# Side-chain swaps in a nanobody against a SprT-like protein

The target is a SprT-like domain-containing protein from Chloroflexota.

Target sequence: MQSPAGGWLSISSERGDDWLAEQLENLWEDRFQDTPRVNNVEIYFARPWKTRLGVISLIGNGHQTSIRINSLLCDSQVPDEICIVTVAHELVHYAHGFGSPLPRKFAHPHQGNVVSRELVLRGLSRELQYYRDWIADNWYPFYYSQMGHRRGRGHLRDVHRQPHARSAACHT

Starting nanobody, numbered sequentially rather than by an antibody scheme: DVQLVESGGGLVQPGGSLRLSCAASESIFGRGQMAWYRQGPGEQRELVAVITRLGIIYYADSVKGRFTISRDNAKNMVYLLMSNLRPEDTAVYYCNRNTNSPWGQGTQVTVSS

Predicted complex (target, then binder):
Amino acid sequence: MQSPAGGWLSISSERGDDWLAEQLENLWEDRFQDTPRVNNVEIYFARPWKTRLGVISLIGNGHQTSIRINSLLCDSQVPDEICIVTVAHELVHYAHGFGSPLPRKFAHPHQGNVVSRELVLRGLSRELQYYRDWIADNWYPFYYSQMGHRRGRGHLRDVHRQPHARSAACHT
Amino acid sequence: DVQLVESGGGLVQPGGSLRLSCAASESIFGRGQMAWYRQGPGEQRELVAVITRLGIIYYADSVKGRFTISRDNAKNMVYLLMSNLRPEDTAVYYCNRNTNSPWGQGTQVTVSS
């Protein structure tokens, strides 16, 4: 029963870029129906940032939007809602003209809690509350468990051990 | 189901008008935005106009004020009314929801004296 192709065991405990793309499409169709998609939009797990869960960028002279999601969110220990709210947050930026060719609606992307209010208006208040609660209680303990031993602010994290610890993530 | 069928292209003089039509399958049309793209000779396909399911519209700068996109949700149809046509509007025109779906055959628009 073990053929070369059939010798794999599925690593079903992690989510991947295809799952992200599916969540983006679902959110756009269900919650962002008033937001035109006016360029090519890609989404993928990128880097294991300490304090950022997602980043949206306009590239390719405006022809491309890149939505990069923290690669630590691949791990199934992170609830799906954390990823989904992060993607929705970046879609709010897209709709407001940040990281997209759409007209800018505000001077700054995060002024006056505009993103949180938008998420609530779009029917994501329960998900947003869950996200906030989970982040407050779990994010930094989880981050340090995955990235290891670094807690120092003044200690060098350049050490020889840094790139080795988290190689099993969905990100390569 | 039939995926996408574009029609309404033809030969027209500069300053003229054409109305393009697109029949789309329910699976493509009913859940999201529809858009028109075009591809001129030797050029990459470019976005022309978008209309969301809720009727919010976006136009490329090159066609703003001259083209009008509309949709008929009851018939799963999207239209592009092109006015004051110029030679640089010559292209094969395609409808689609986005770049992830398969393309139809398109409809040729030629603006020439």

Every structure and every effect on binding described here comes from computation, not from experiment.

## Trial 1: Ile56→Met + Asn98→Gln

The binder carrying Ile56→Met + Asn98→Gln is predicted to underperform the starting design, which remains the baseline. In CDR2, Ile56 rests against target Asp34 and Pro36, whereas methionine meets target Gln33. In CDR3, Asn98 only grazes target Arg37, while glutamine lies against it and hydrogen-bonds to the target backbone at Arg37 and Val41. The whole nanobody docks differently, however, so these bonds are not simple additions to the old interface.

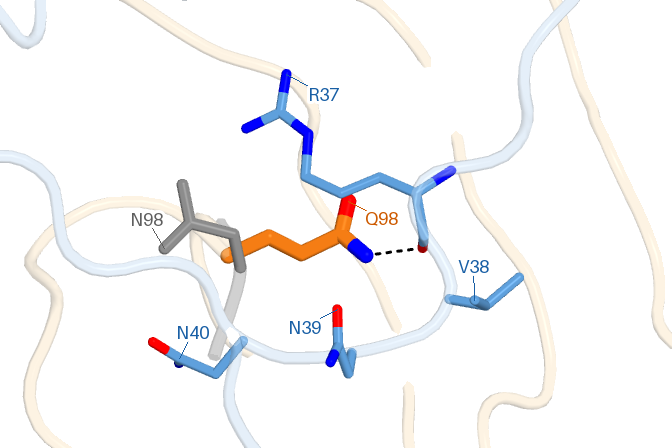
Asn98→Gln near target Arg37 and Asn40, with the old binder laid onto the new pose; the old side chain is gray, the new one orange and the target's residues blue. In every panel, a dashed line is a polar contact in that particular model; the discussion ignores those that don't recur across predictions.

## Trial 2: Arg31→Lys + Asn98→Thr

With Arg31→Lys + Asn98→Thr, predicted binding stays about level, and neither swap is kept. Arg31 in CDR1 forms salt bridges with target Glu29 and Asp30; lysine scarcely reaches Glu29, and binder Arg97 also loses its bridge to that glutamate. New contacts may compensate: Thr98 settles against target Arg37, and binder Gln33 engages target Pro36 and the backbone of Thr35.

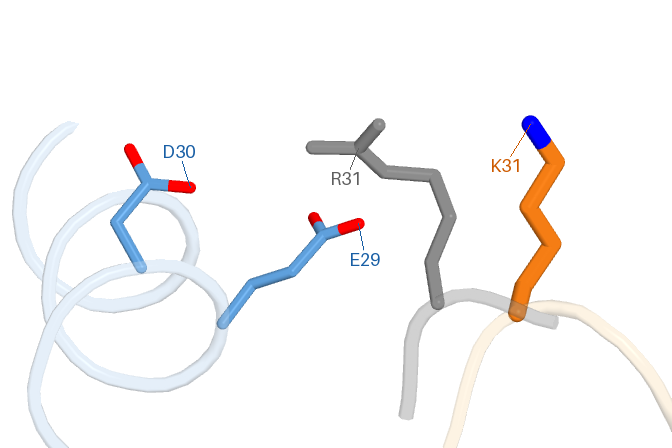
Arg31→Lys beside target Glu29 and Asp30.

## Trial 3: Tyr58→Phe

In silico, Tyr58→Phe should leave affinity about unchanged, so the baseline stands. Either ring at this CDR2 position covers target Pro36, Val38 and Leu102, suggesting that this nonpolar patch has little use for the hydroxyl. Binder Arg97 again loses its salt bridge without an evident net cost.

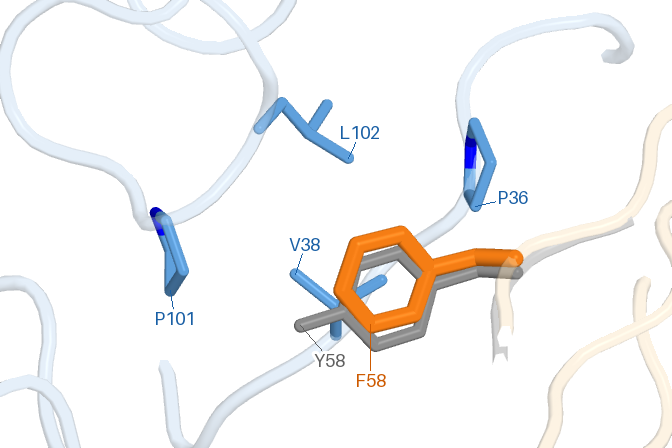
Tyr58→Phe among target Pro36, Val38, Pro101 and Leu102.

## Trial 4: Ile56→Val

The Ile56→Val variant is expected to associate with the target more readily than the baseline, and it takes over that role. Valine keeps isoleucine's branched shape and its packing against target Asp34 and Pro36, with one carbon fewer. It may fit more comfortably, but the unchanged contacts do not explain the gain.

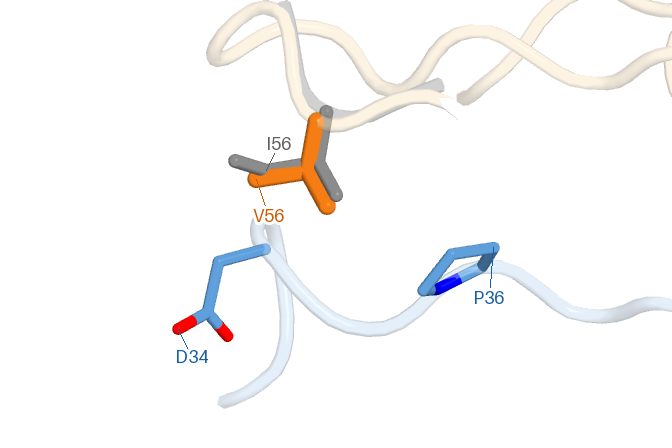
Ile56→Val beside target Asp34 and Pro36.

## Trial 5: Val50→Phe + Thr52→Asn + Arg97→Tyr + Asn98→Ala

Carrying Val50→Phe + Thr52→Asn + Arg97→Tyr + Asn98→Ala, the binder is predicted to fall far below the baseline and is set aside. In the baseline, Val50 and Thr52 of CDR2 both touch target Pro36, Thr52 hydrogen-bonds to the backbone of target Gln33, and Arg97 pairs with target Glu29. The variant cannot be placed reliably. Crowding by phenylalanine is plausible, but no single swap can be blamed.

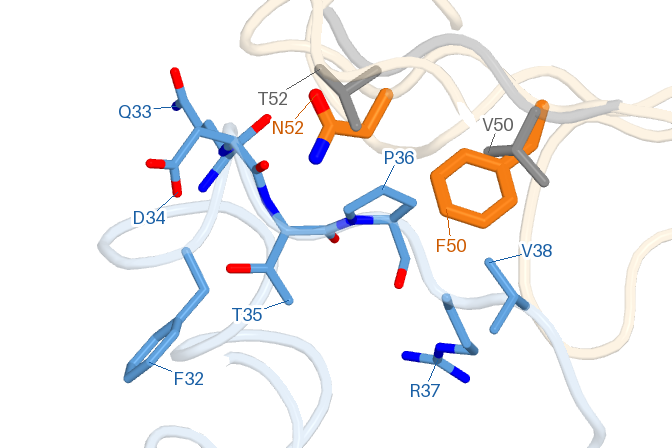
Thr52→Asn and Val50→Phe laid onto the earlier pose, along target Phe32 to Val38.

## Trial 6: Arg31→Leu + Thr52→Tyr

With Arg31→Leu + Thr52→Tyr, computed binding drops sharply, and the baseline holds. Leucine cannot reproduce Arg31's salt bridge to target Asp30, and tyrosine puts a large ring where threonine fits against target Asp34 and Pro36. Either could matter, although no dependable bound structure emerges to tell which.

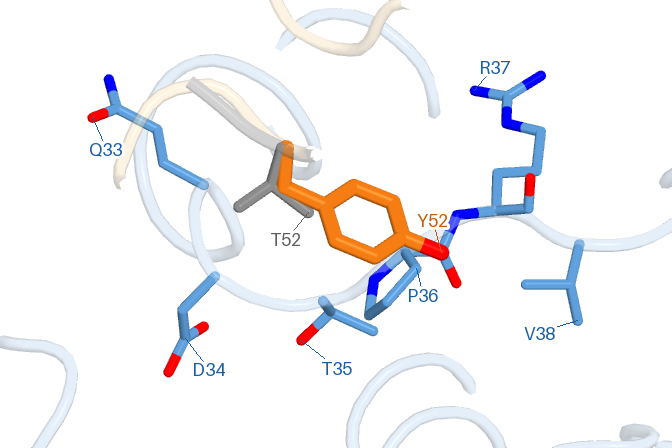
Thr52→Tyr laid onto the earlier pose, along target Gln33 to Val38.

## Trial 7: Arg31→Asp

By computation, Arg31→Asp should lower affinity, so arginine stays. The salt bridge to target Asp30 gives way to a negative charge near target Glu29, making repulsion a likely cause. Farther off, binder Thr99 loses its hydrogen bond to target Asn40.

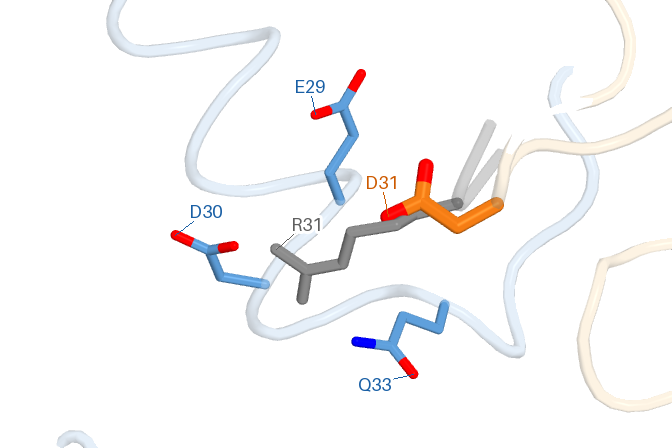
Arg31→Asp near target Glu29, Asp30 and Gln33.

## Trial 8: Arg53→Ser + Thr99→Gly

The Arg53→Ser + Thr99→Gly variant is modelled as binding more readily and becomes the baseline. Position 53 in CDR2 only brushes target Gln33 with either side chain, while glycine in CDR3 gives up Thr99's hydrogen bond to target Asn40. The contacts do not account for the improvement, though that bond is evidently dispensable here.

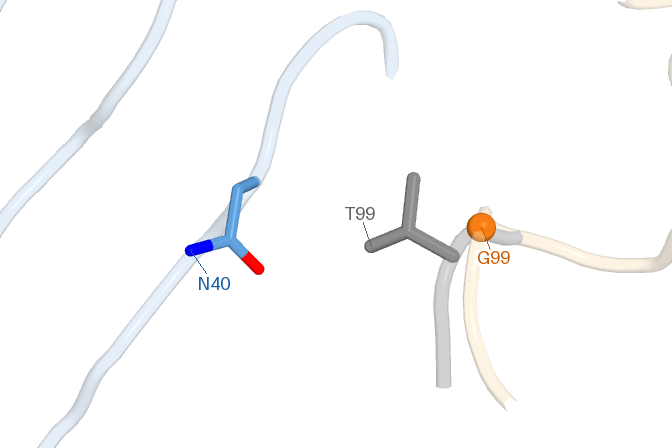
Thr99→Gly beside target Asn40.

## Trial 9: Ser101→Pro

The binder carrying Ser101→Pro roughly matches the baseline in predicted binding and is not adopted. Neither residue at this CDR3 position makes lasting contact with the target. Proline restricts the backbone, and the loop appears to tolerate that.

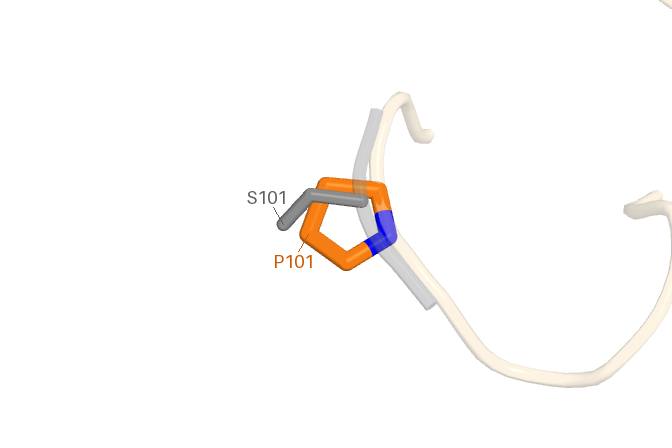
Ser101→Pro, with no target residue close enough to draw.

## Trial 10: Val56→Ile + Tyr58→Phe + Arg97→Ser + Asn98→Phe

With Val56→Ile + Tyr58→Phe + Arg97→Ser + Asn98→Phe, predicted binding falls steeply, and the set is dropped. Positions 56 and 58 keep their partners, Ser97 loses the salt bridge to target Glu29, and Phe98 leans on target Arg37. Earlier single swaps favor valine at 56 and find Phe58 neutral. Isoleucine therefore probably contributes to the loss, while the shares of the two CDR3 swaps remain unresolved.

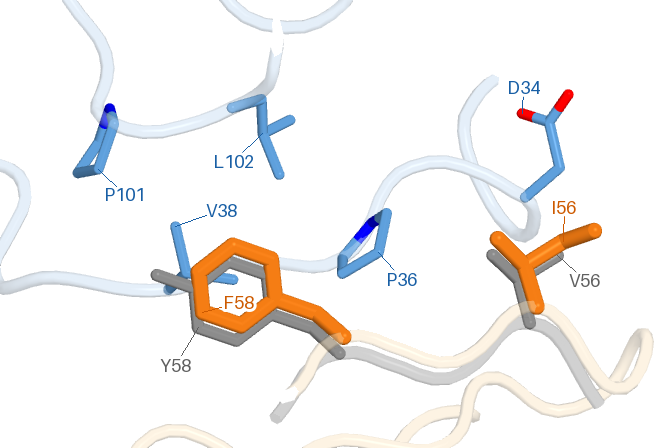
Tyr58→Phe and Val56→Ile near target Asp34, Pro36, Val38 and Leu102.

## Trial 11: Thr52→Val

In silico, Thr52→Val should greatly lower affinity, so threonine is retained. Valine is almost the same size and shape, but has a methyl in place of the hydroxyl and cannot hydrogen-bond to the backbone of target Gln33. As in both earlier trials that replace Thr52, no reliable docking is found. This isolated swap suggests that a precisely placed hydroxyl anchors CDR2.

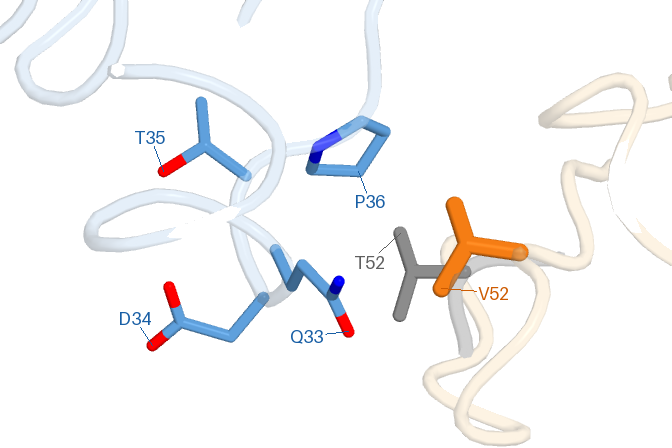
Thr52→Val beside target Gln33, Asp34, Thr35 and Pro36.

## Trial 12: Ser53→Asp + Arg97→Lys

The Ser53→Asp + Arg97→Lys variant is expected to associate less readily, leaving the baseline in place. Asp53, like serine, only skims target Gln33. Lys97 keeps the positive charge but not the salt bridge to target Glu29. That bridge has vanished before without a net penalty, so the cause could also be arginine's lost shape or an added negative charge near an acidic surface.

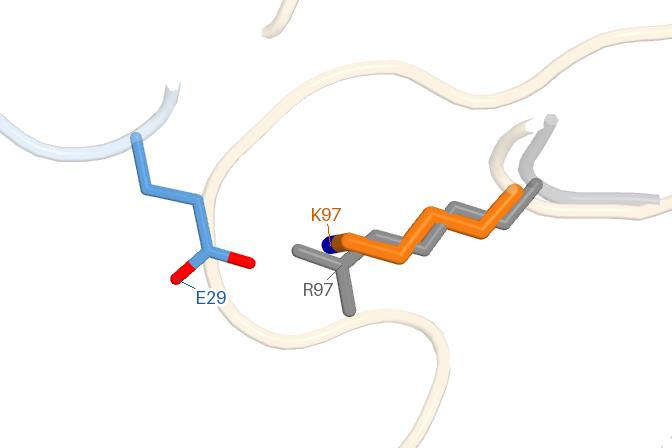
Arg97→Lys beside target Glu29.

## Trial 13: Asn98→Asp + Gly99→Ile + Asn100→Arg + Ser101→Pro

The binder carrying Asn98→Asp + Gly99→Ile + Asn100→Arg + Ser101→Pro is predicted to outperform the baseline, and all four swaps carry forward. This stretch of CDR3, previously almost detached from the target, now engages it. Asp98 lies against target Arg37, Ile99 rests on target Asn40, and Arg100 forms a salt bridge with target Glu25. Pro101 has no stable partner.

There are apparent costs: Arg100 sits near the like charge of target Arg37, and Arg97 loses its bridge to target Glu29. The broader contact presumably outweighs them, but the credit belongs to the group.

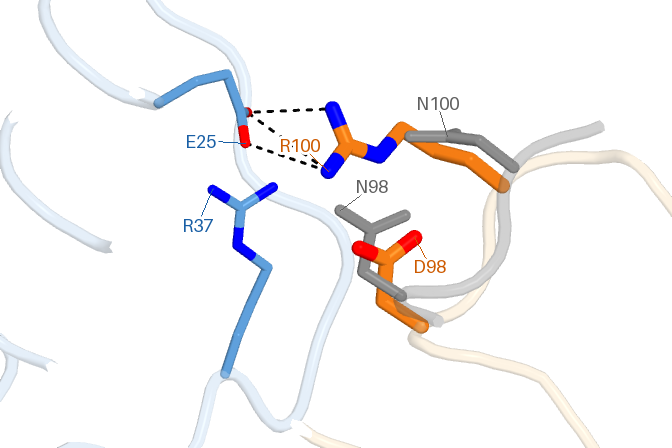
Asn100→Arg and Asn98→Asp near target Glu25 and Arg37.

## Trial 14: Arg31→Tyr + Asp98→Tyr

With Arg31→Tyr + Asp98→Tyr, modelled binding goes far down, and neither swap is kept. Position 31 makes only glancing contact with target Glu29 before and after. Tyr98 stays against target Arg37 and hydrogen-bonds to target Glu25, which loses its salt bridge with binder Arg100. The ring may displace a more valuable partner, though the charge removed at 31 could also matter.

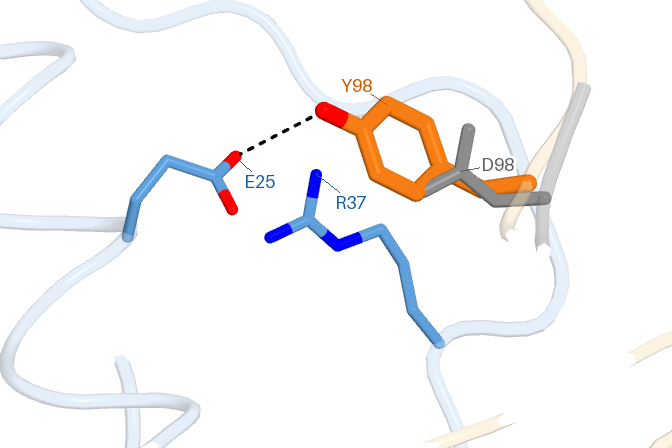
Asp98→Tyr near target Glu25 and Arg37.

## Trial 15: Ile28→Leu + Phe29→Tyr + Val56→Ile + Ile99→Thr

By computation, Ile28→Leu + Phe29→Tyr + Val56→Ile + Ile99→Thr should reduce affinity severely, so the baseline stands. The two CDR1 positions have no persistent target contact in either form. Ile56 still meets target Asp34 and Pro36, and Thr99 adds a hydrogen bond while staying against target Asn40. These contacts leave the loss unexplained, although isoleucine at 56 is already suspect and the CDR1 swaps might alter loop shape.

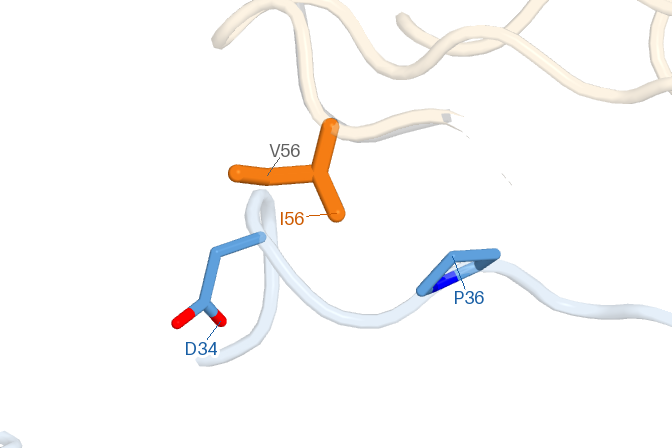
Val56→Ile beside target Asp34 and Pro36.

## Trial 16: Leu54→Arg + Arg100→Ser

The Leu54→Arg + Arg100→Ser variant is predicted to associate less readily and is not adopted. In CDR2, Arg54 preserves leucine's packing against target Gln33 and Asp34 and adds a hydrogen bond to the former. Ser100 loses hold of the target, giving up the salt bridge to its Glu25. That loss is a plausible cause, but neither swap is tested alone.

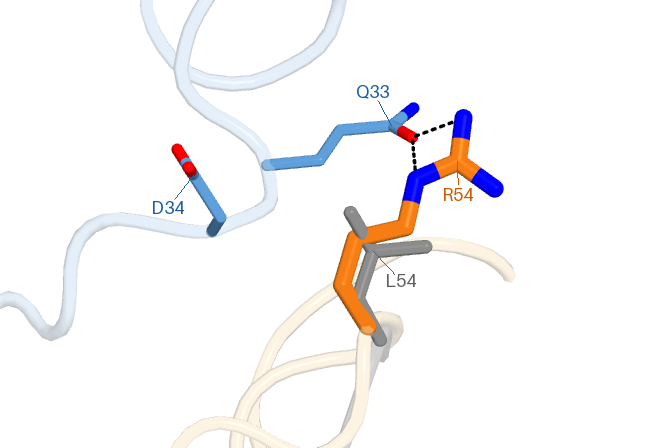
Leu54→Arg beside target Gln33 and Asp34.

## The resulting design

The best design is that of trial 13, with far better predicted binding than the start and a confidently modelled interface. Its net changes are Arg53→Ser + Ile56→Val + Asn98→Asp + Thr99→Ile + Asn100→Arg + Ser101→Pro.

Final sequence: DVQLVESGGGLVQPGGSLRLSCAASESIFGRGQMAWYRQGPGEQRELVAVITSLGVIYYADSVKGRFTISRDNAKNMVYLLMSNLRPEDTAVYYCNRDIRPPWGQGTQVTVSS

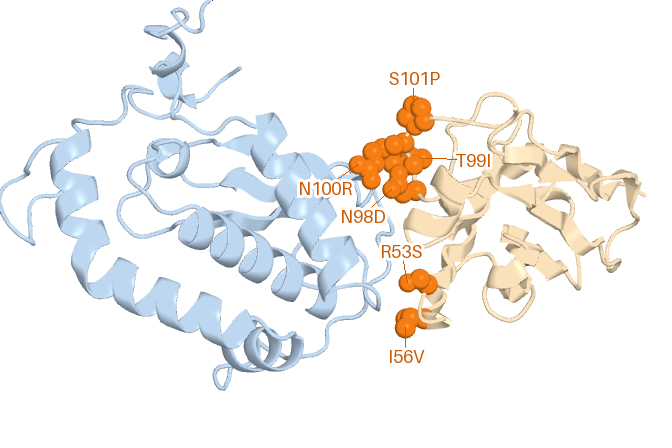
The whole final complex, with the target pale blue, the binder pale orange and the side chains that differ from the start as orange spheres.

## What this target wants from a binder

The predictions favor a largely nonpolar surface against the target loop from Gln33 to Val38. Binder Val50, Val56 and Tyr58 gather around target Pro36, flanked by Leu54 and framework Leu47. Valine is preferred to isoleucine at 56, while either tyrosine or phenylalanine serves at 58. Binder Thr52 and Gln33 hydrogen-bond to the loop's backbone, and the threonine hydroxyl is the clearest requirement.

In CDR3, the favored combination has aspartate at 98, isoleucine at 99 and arginine at 100, meeting target Arg37, Asn40 and Glu25 respectively.

The predictions argue against replacing Thr52 or placing an acid at binder position 31. Evidence from combined swaps also discourages aromatic rings at 98 and the removal of Arg97 or Arg100. An extra hydrogen bond is not enough reason to keep a swap, since several variants gain one and still lose predicted affinity.